Side-chain swaps in a minibinder against the thioester hydrolase YciA

The target was YciA, a bacterial acyl-CoA thioester hydrolase. Its binding site spanned a helix, neighboring strands and several loops, and the binder was a helical protein of 78 residues.

Target sequence: MTDANTIHPRGTMILRTLAMPADTNPNGDIFGGWIMAQMDIAGGIMAKEIATGRIVTVAVNGMKFIRPVRVGDVVCCYGEVVKVGKTSITLHLQVWIKPLWQSSDTALRWQVTEADFTYVAIDDNGNKCLLEIAADIHLPPAGAS

Starting binder sequence: DRSRFVSEPFDEQLEAFRRAAGSGDPEYVEAVYRRLLRNAELFLEVYVPNVKDPEEREFLADQVRRFMRQLRELYANR

In silico complex, binder last:
């Protein structure tokens, strides 16, 4: 299945949204803050499936805005687990776009953003605590931590 | 017909919301809800009216309205 497509998003699809005009510049380019918000939503979904309890985003590392996003683009966020520590989860997130009127499996897609998002477990007082893994989750090998 | 592919992102957003709702974190669920709903509202109000093809415009508007209705229902019943 990959012999027709030599470039693929890294990770699994978490969230597809339609780029909206709300925080665009005069040329219709989507501000990076909106893209970061989509990544945080998508990463939060994946991280909260791995961890039971409260988690919060504490760091975004290696953020790269590779290509602009325009209003009307379908913004596709993919994620994979990079590291699971005693109190934290780190995900690698990639954002790709495709045209609105194309299949989600289209070869007409482009990577626009990537970053690592780190989430930390917190208790009811907002203090860092040990991460509790959901019972039915398979994690990467120990080297991922 | 390419218009059928428009429903895919909306169906995927509903599924993403169901995944978020399963987290048991009501602040997070509300944050996801508000962002998805607001994005859809703006898309319907600003982007869709400027779609030139009347058939595509009407179909897209219907898909967005259907999505918003389904999202509100999921949130209300969580």
């Amino acid at each position: 299945m990959t012999d027709a497509n030599t470039i693929h998003p890294r990770g699994t699809m978490i969230l597809r949204t339609l780029a909206m005009p709300a925080d665009t510049n005069p040329n219709g380019d989507i501000f990076g803050g909106w893209i970061m918000a989509q990544m945080d939503i998508a990463g939060g979904i994946m991280a909260k499936e791995i961890a039971t309890g409260r988690i919060v985003t504490v760091a975004v590392n290696g953020m790269k805005f590779i290509r602009p996003v325009r209003v009307g683009d379908v913004v596709c966020c993919y994620g994979e687990v990079v590291k699971v520590g005693k109190t934290s989860i780190t995900l690698h997130l990639q954002v790709w776009i495709k045209p609105l009127w194309q299949s989600s499996d289209t070869a007409l897609r482009w990577q626009v953003t990537e970053a690592d998002f780190t989430y930390v477990a917190i208790d009811d007082n907002g203090n860092k605590c040990l991460l509790e893994i959901a019972a039915d989750i398979h994690l990467p090998p120990a080297g991922a931590s | 017909d390419r218009s059928r592919f428009v429903s895919e992102p909306f169906d995927e957003q509903l599924e993403a919301f169901r995944r978020a709702a399963g987290s048991g974190d009501p602040e997070y669920v509300e944050a996801v809800y508000r962002r998805l709903l607001r994005n859809a509202e703006l898309f319907l109000e600003v982007y869709v009216p400027n779609v030139k093809d009347p058939e595509e415009r009407e179909f897209l508007a219907d898909q967005v309205r259907r999505f918003m209705r389904q999202l509100r229902e999921l949130y209300a019943n969580r």

All structures, and all verdicts on binding, came from computation rather than measurement. Each candidate was made from, and compared with, the best design up to that point, called the template. Swapped positions always belong to the binder.

1. The first candidate combined E to D at position 12 with L to S at position 42. E12 had touched target M13 and formed a salt bridge with target R16, while L42 had rested on target M20 and A22. The predicted grip on the target tightened, and this candidate became the template. D12 kept both partners, S42 retained only M20, and binder E8 gained a salt bridge to R16. Acidic side chains around that arginine may have helped, but neither swap was tested alone.

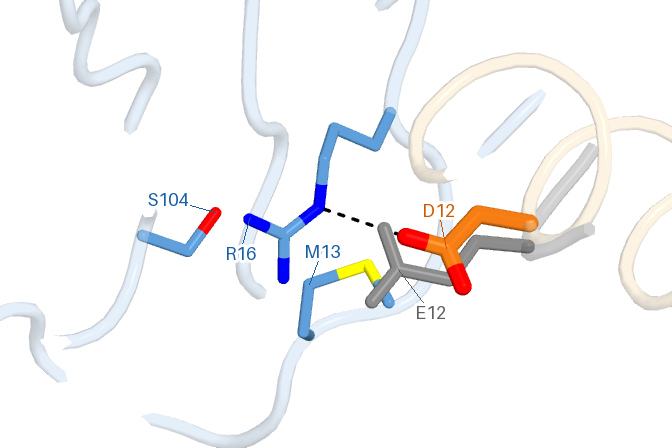
E to D at position 12 near target M13, R16 and S104, with the old side chain in gray, the new one in orange and target residues in blue. Only one of the repeated predictions is pictured each time, with dashes for its possible hydrogen bonds; the description keeps to bonds found in a majority of the models.

2. E to V at position 27 was paired with R to Q at position 35. E27 had grazed target R54, and R35 had lain against target I41 while hydrogen bonding to target Q38. The computed outcome was no real change in binding, so the template stayed. V27 made no lasting contact, and Q35 kept I41 without the hydrogen bond, suggesting that this bond contributed little.

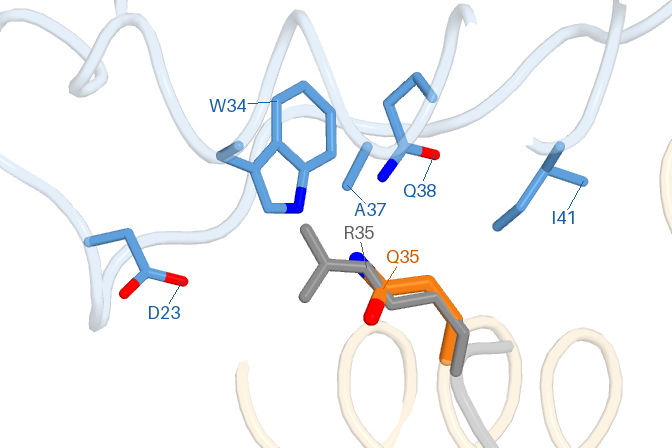
R to Q at position 35, beside target W34, Q38 and I41.

3. The swaps were R to K at position 2, F to Y at position 5 and D to W at position 12. R2 had touched target W101, F5 target W101, Q102 and S103, and D12 target M13 and R16. When these were applied, modelled binding weakened, and they were dropped. K2 still reached W101, but Y5 did not. W12 kept its neighbors but could not form the salt bridge to R16, a plausible though unisolated cause.

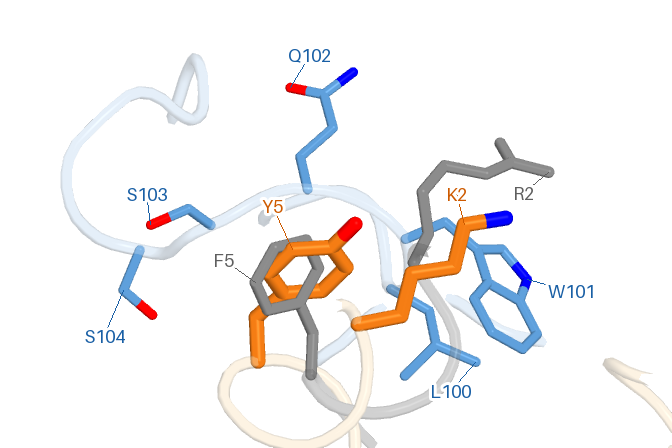
F to Y at position 5 and R to K at position 2, by target L100 through S104.

4. S to E at position 3 accompanied F to M at position 5. S3 had only brushed target W101, whereas F5 had lain along W101, Q102 and S103. The predicted grip neither tightened nor loosened, and the template was retained. E3 had no stable partner, and M5 kept Q102 and S103. Binder F59 picked up W101, perhaps compensating for the missing ring.

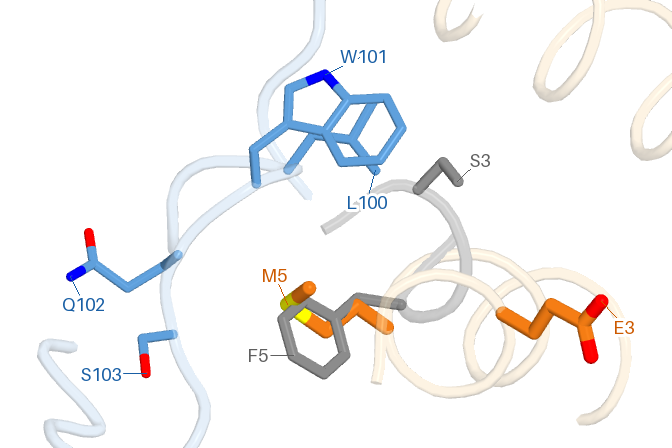
F to M at position 5 and S to E at position 3, by target L100 through S103.

5. The single swap was Y to F at position 28, in the second helix. Y28 had sat against target G44, I45 and K48 and hydrogen bonded to the backbone of target I41 and I45. The predicted outcome was a gain in binding, and the swap entered the template. F28 kept the same packing without the hydrogen bonds. Backbone groups within a helix are usually already paired, so the hydroxyl may have cost more to bury than it returned.

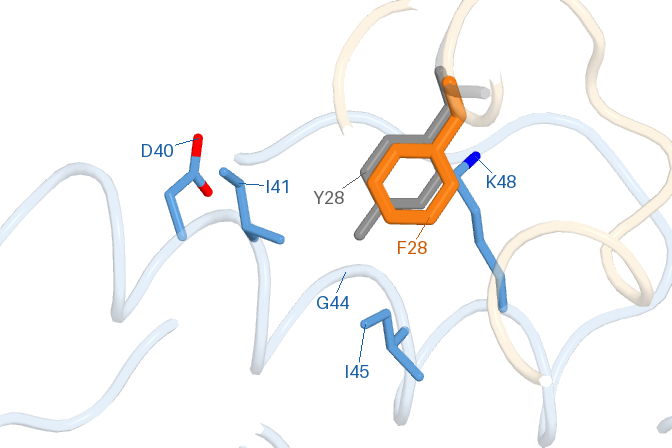
Y to F at position 28, against target I41, G44, I45 and K48.

6. F to E at position 5 replaced a ring that, in this template, touched target Q102 and S103. With the swap applied, computed binding persisted essentially unchanged, and the template kept F5. E5 held both contacts and added a hydrogen bond to the S103 backbone. This polar stretch of loop apparently did not require an aromatic partner.

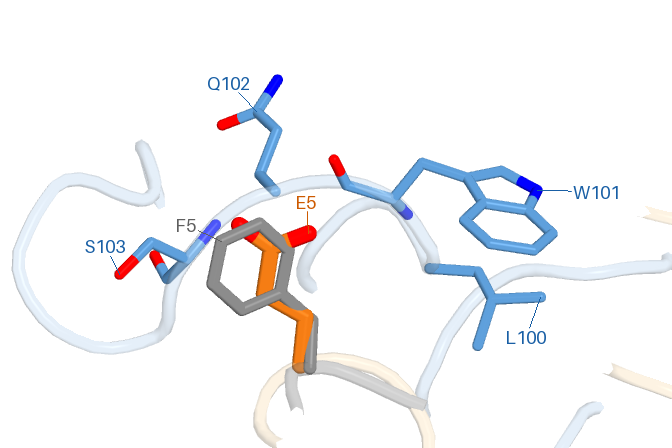
F to E at position 5, near target W101, Q102 and S103.

7. This candidate carried R to H at position 19, R to Y at position 35 and L to Y at position 60. R19 had touched target I45 and formed a salt bridge with target E49. R35 had contacted target I41, and L60 target L100 and W101. The predicted grip loosened sharply, and the candidate was discarded. H19 hydrogen bonded to E49 but lost the salt bridge and I45, and Y60 scarcely reached L100. These losses probably outweighed the new contacts of Y35 with target A37 and Q38.

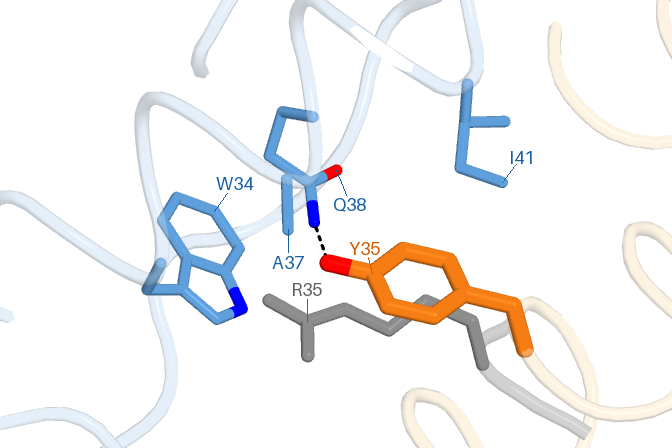
R to Y at position 35, beside target A37, Q38 and I41.

8. R to S at position 35 was combined with N to T at position 39. R35 had leaned on target I41, and N39 on target M20. The modelled outcome was no appreciable change in binding, and neither swap was adopted here. Both shorter side chains only skimmed the target, implying that the original contacts were dispensable.

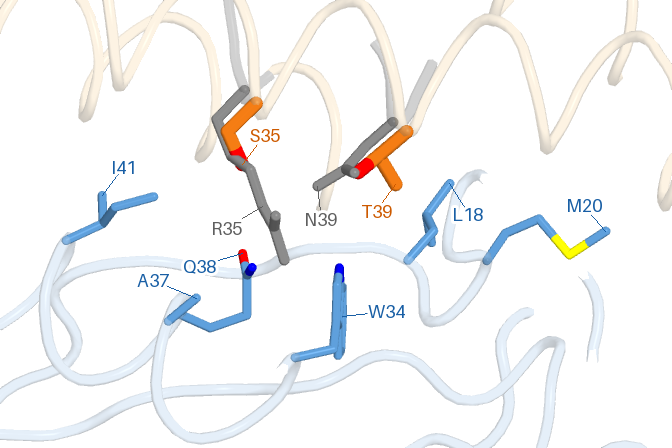
N to T at position 39 and R to S at position 35, near target L18, M20, Q38 and I41.

9. A to V at position 16 enlarged a first-helix residue that had lightly touched target I14, L15 and I45. Once it was applied, predicted binding weakened greatly, so A16 stayed. V16 pressed against L15 and I45, but binder D12, R19 and A20 lost their packing with target M13, E49 and I45, respectively. The added bulk probably displaced the helix.

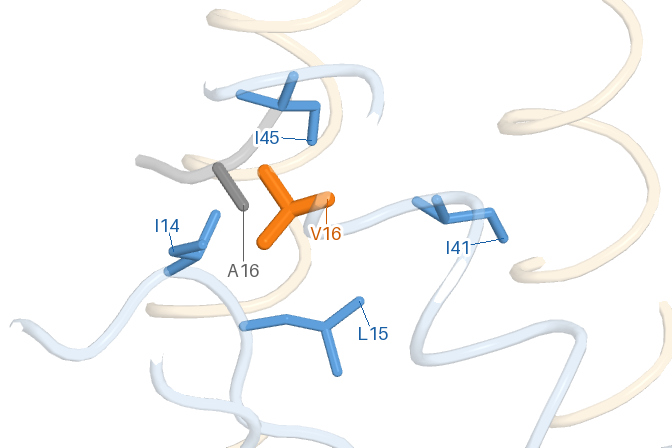
A to V at position 16, among target I14, L15 and I45.

10. A to M at position 20 changed a residue seated on target I45. The computed grip loosened substantially, and the template was unchanged. Despite its length, M20 of the binder hardly met I45, and neighboring R19 lost its packing against target I45 and E49. The close approach here seemed to leave no room for a long side chain.

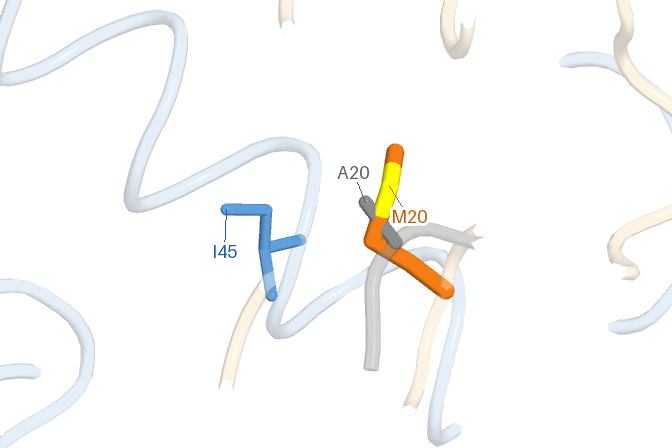
A to M at position 20, next to target I45.

11. E to R at position 56 reversed the charge of a third-helix residue lying against target W101. The predicted outcome was no real change in binding, and the swap was not kept. R56 also lay against W101, suggesting that this contact depended on side-chain length more than on charge.

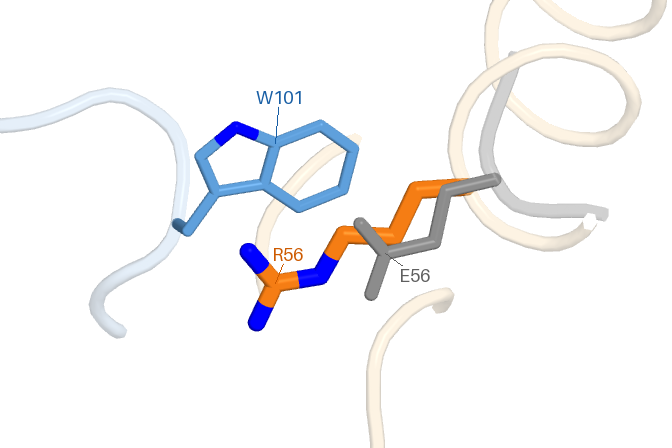
E to R at position 56, next to target W101.

12. R to I at position 35 came with L to Y at position 36. R35 had contacted target I41, and L36 had grazed target L15 and T17. With both applied, modelled binding weakened, and the template stood. I35 kept I41, while Y36 made only faint contacts with target L15, Q38 and I41. The contacts did not explain the decline.

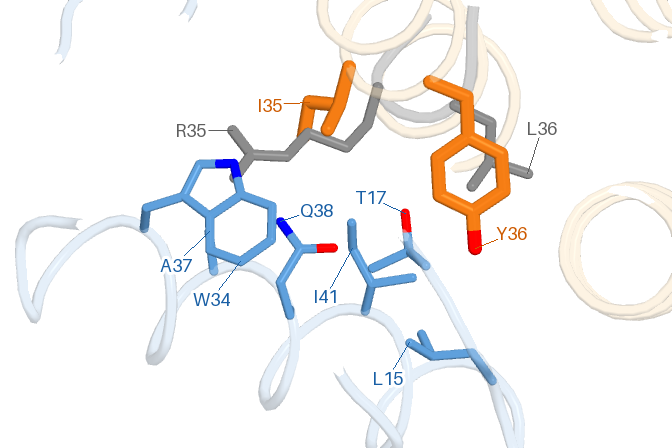
R to I at position 35 and L to Y at position 36, near target L15, T17, Q38 and I41.

13. The swaps were F to M at position 10, R to S at position 19 and L to K at position 36. F10 had rested on target L18, R19 had engaged target I45 and E49, and L36 had brushed target L15 and T17. The predicted grip loosened drastically, and the candidate was set aside. No reliable binding arrangement emerged, so new contacts could not be assigned. Serine could not replace the salt bridge to E49, but any of the swaps might have contributed.

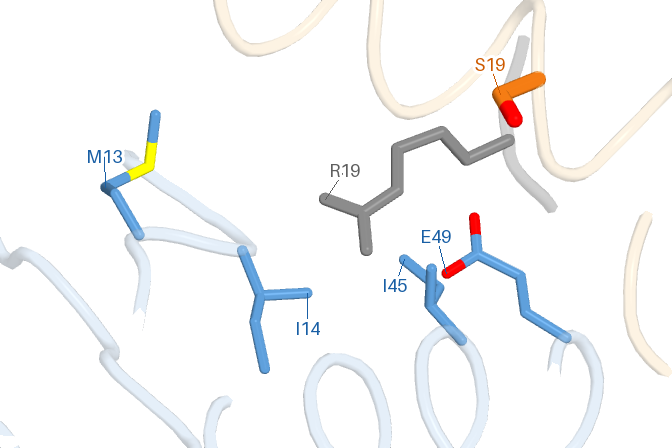
R to S at position 19, overlaid on the template's pose near target I45 and E49.

14. A to Y at position 16 placed an aromatic ring where alanine had just reached target I14, L15 and I45. The computed outcome was a large loss of binding, and A16 again remained. Y16 contacted target I14, L15 and R16 and hydrogen bonded to the backbone of the first two. However, binder D12 lost target M13 and binder A20 lost target I45, as with valine. Crowding was the likely cause in both cases.

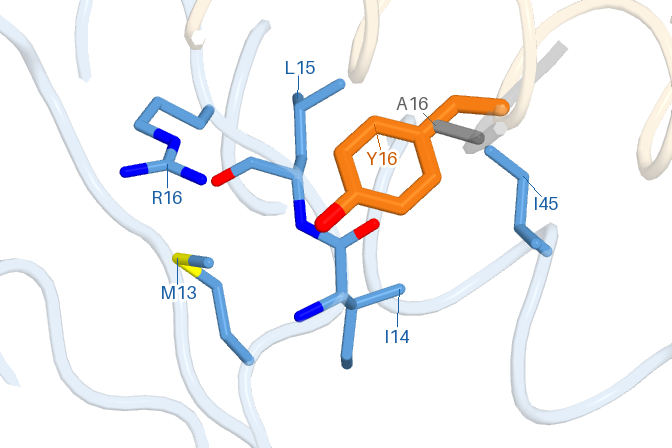
A to Y at position 16, among target I14, L15, R16 and I45.

15. This candidate combined V to F at position 6, D to N at position 25 and F to V at position 28. V6 had touched target L100 and W101, D25 had formed a salt bridge with target K48, and F28 had covered target G44, I45 and K48. When these were applied, predicted binding weakened severely, and none was retained. The complex could not be modelled with confidence. Crowding at position 6, the missing charge and the missing ring were all possible causes.

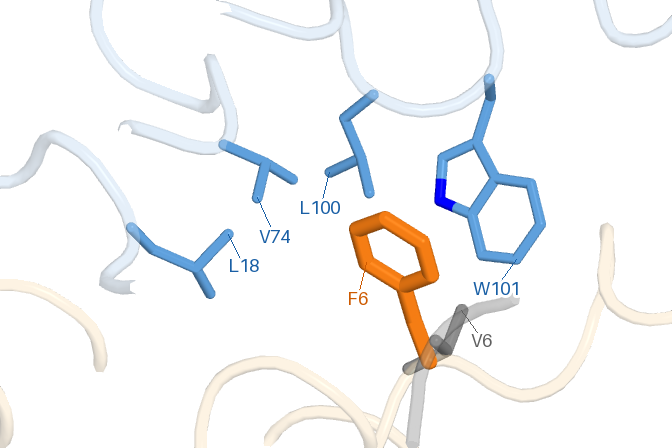
V to F at position 6, near target L18, V74, L100 and W101.

16. The swaps were A to R at position 31, R to S at position 35 and V to R at position 46. A31 had lacked a consistent target contact, R35 had touched target I41, and V46 target P21. The predicted grip tightened, and this candidate became the template. R31 still had no regular partner, and S35 only skimmed target Q38 and I41. R46 lay along target M20 and A22, and binder Q13 regained contact with target R16. The longer reach of R46 may have helped, although no candidate isolated it.

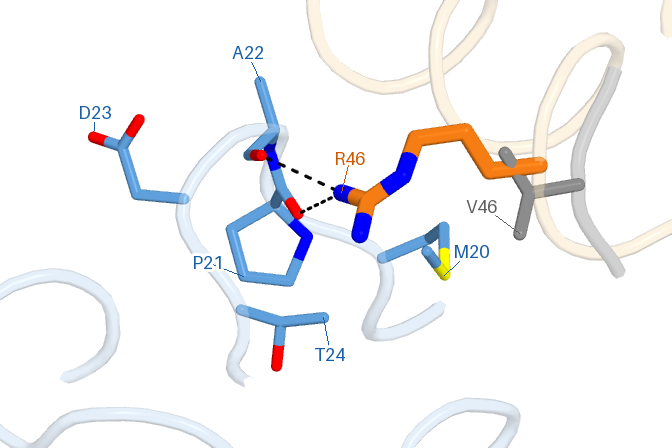
V to R at position 46, beside target M20, P21 and A22.

Candidate 16 was the best design overall, carrying D12, F28, R31, S35, S42 and R46. Its interface was modelled with confidence, and its predicted binding was far better than that of the starting design.

Final binder sequence: DRSRFVSEPFDDQLEAFRRAAGSGDPEFVERVYRSLLRNAESFLERYVPNVKDPEEREFLADQVRRFMRQLRELYANR

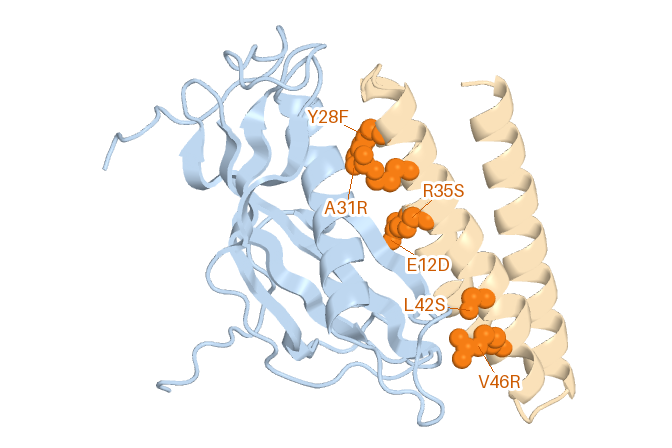
The final complex, with the target in pale blue, the binder in pale orange and side chains that differ from the start as orange spheres.

The clearest preferences in the predictions lay around target I45. They favored phenylalanine over tyrosine at binder position 28, and alanine at positions 16 and 20, where every enlargement was costly even when it added contacts. With less certainty, because the swaps came in groups, they favored charge pairing of binder D12, R19 and D25 with target R16, E49 and K48. The same caveat applied to nonpolar V6 and L60 at the target's L100 and W101 loop, F10 on target L18, and a small S42 and long R46 beside target M20. Binder positions 5, 39 and 56 tolerated the substitutions noted, and position 35 accepted glutamine or serine. Overall, the predictions favored preserving the salt bridges and the nonpolar ring at position 28, while avoiding added bulk where the first helix ran close to the target.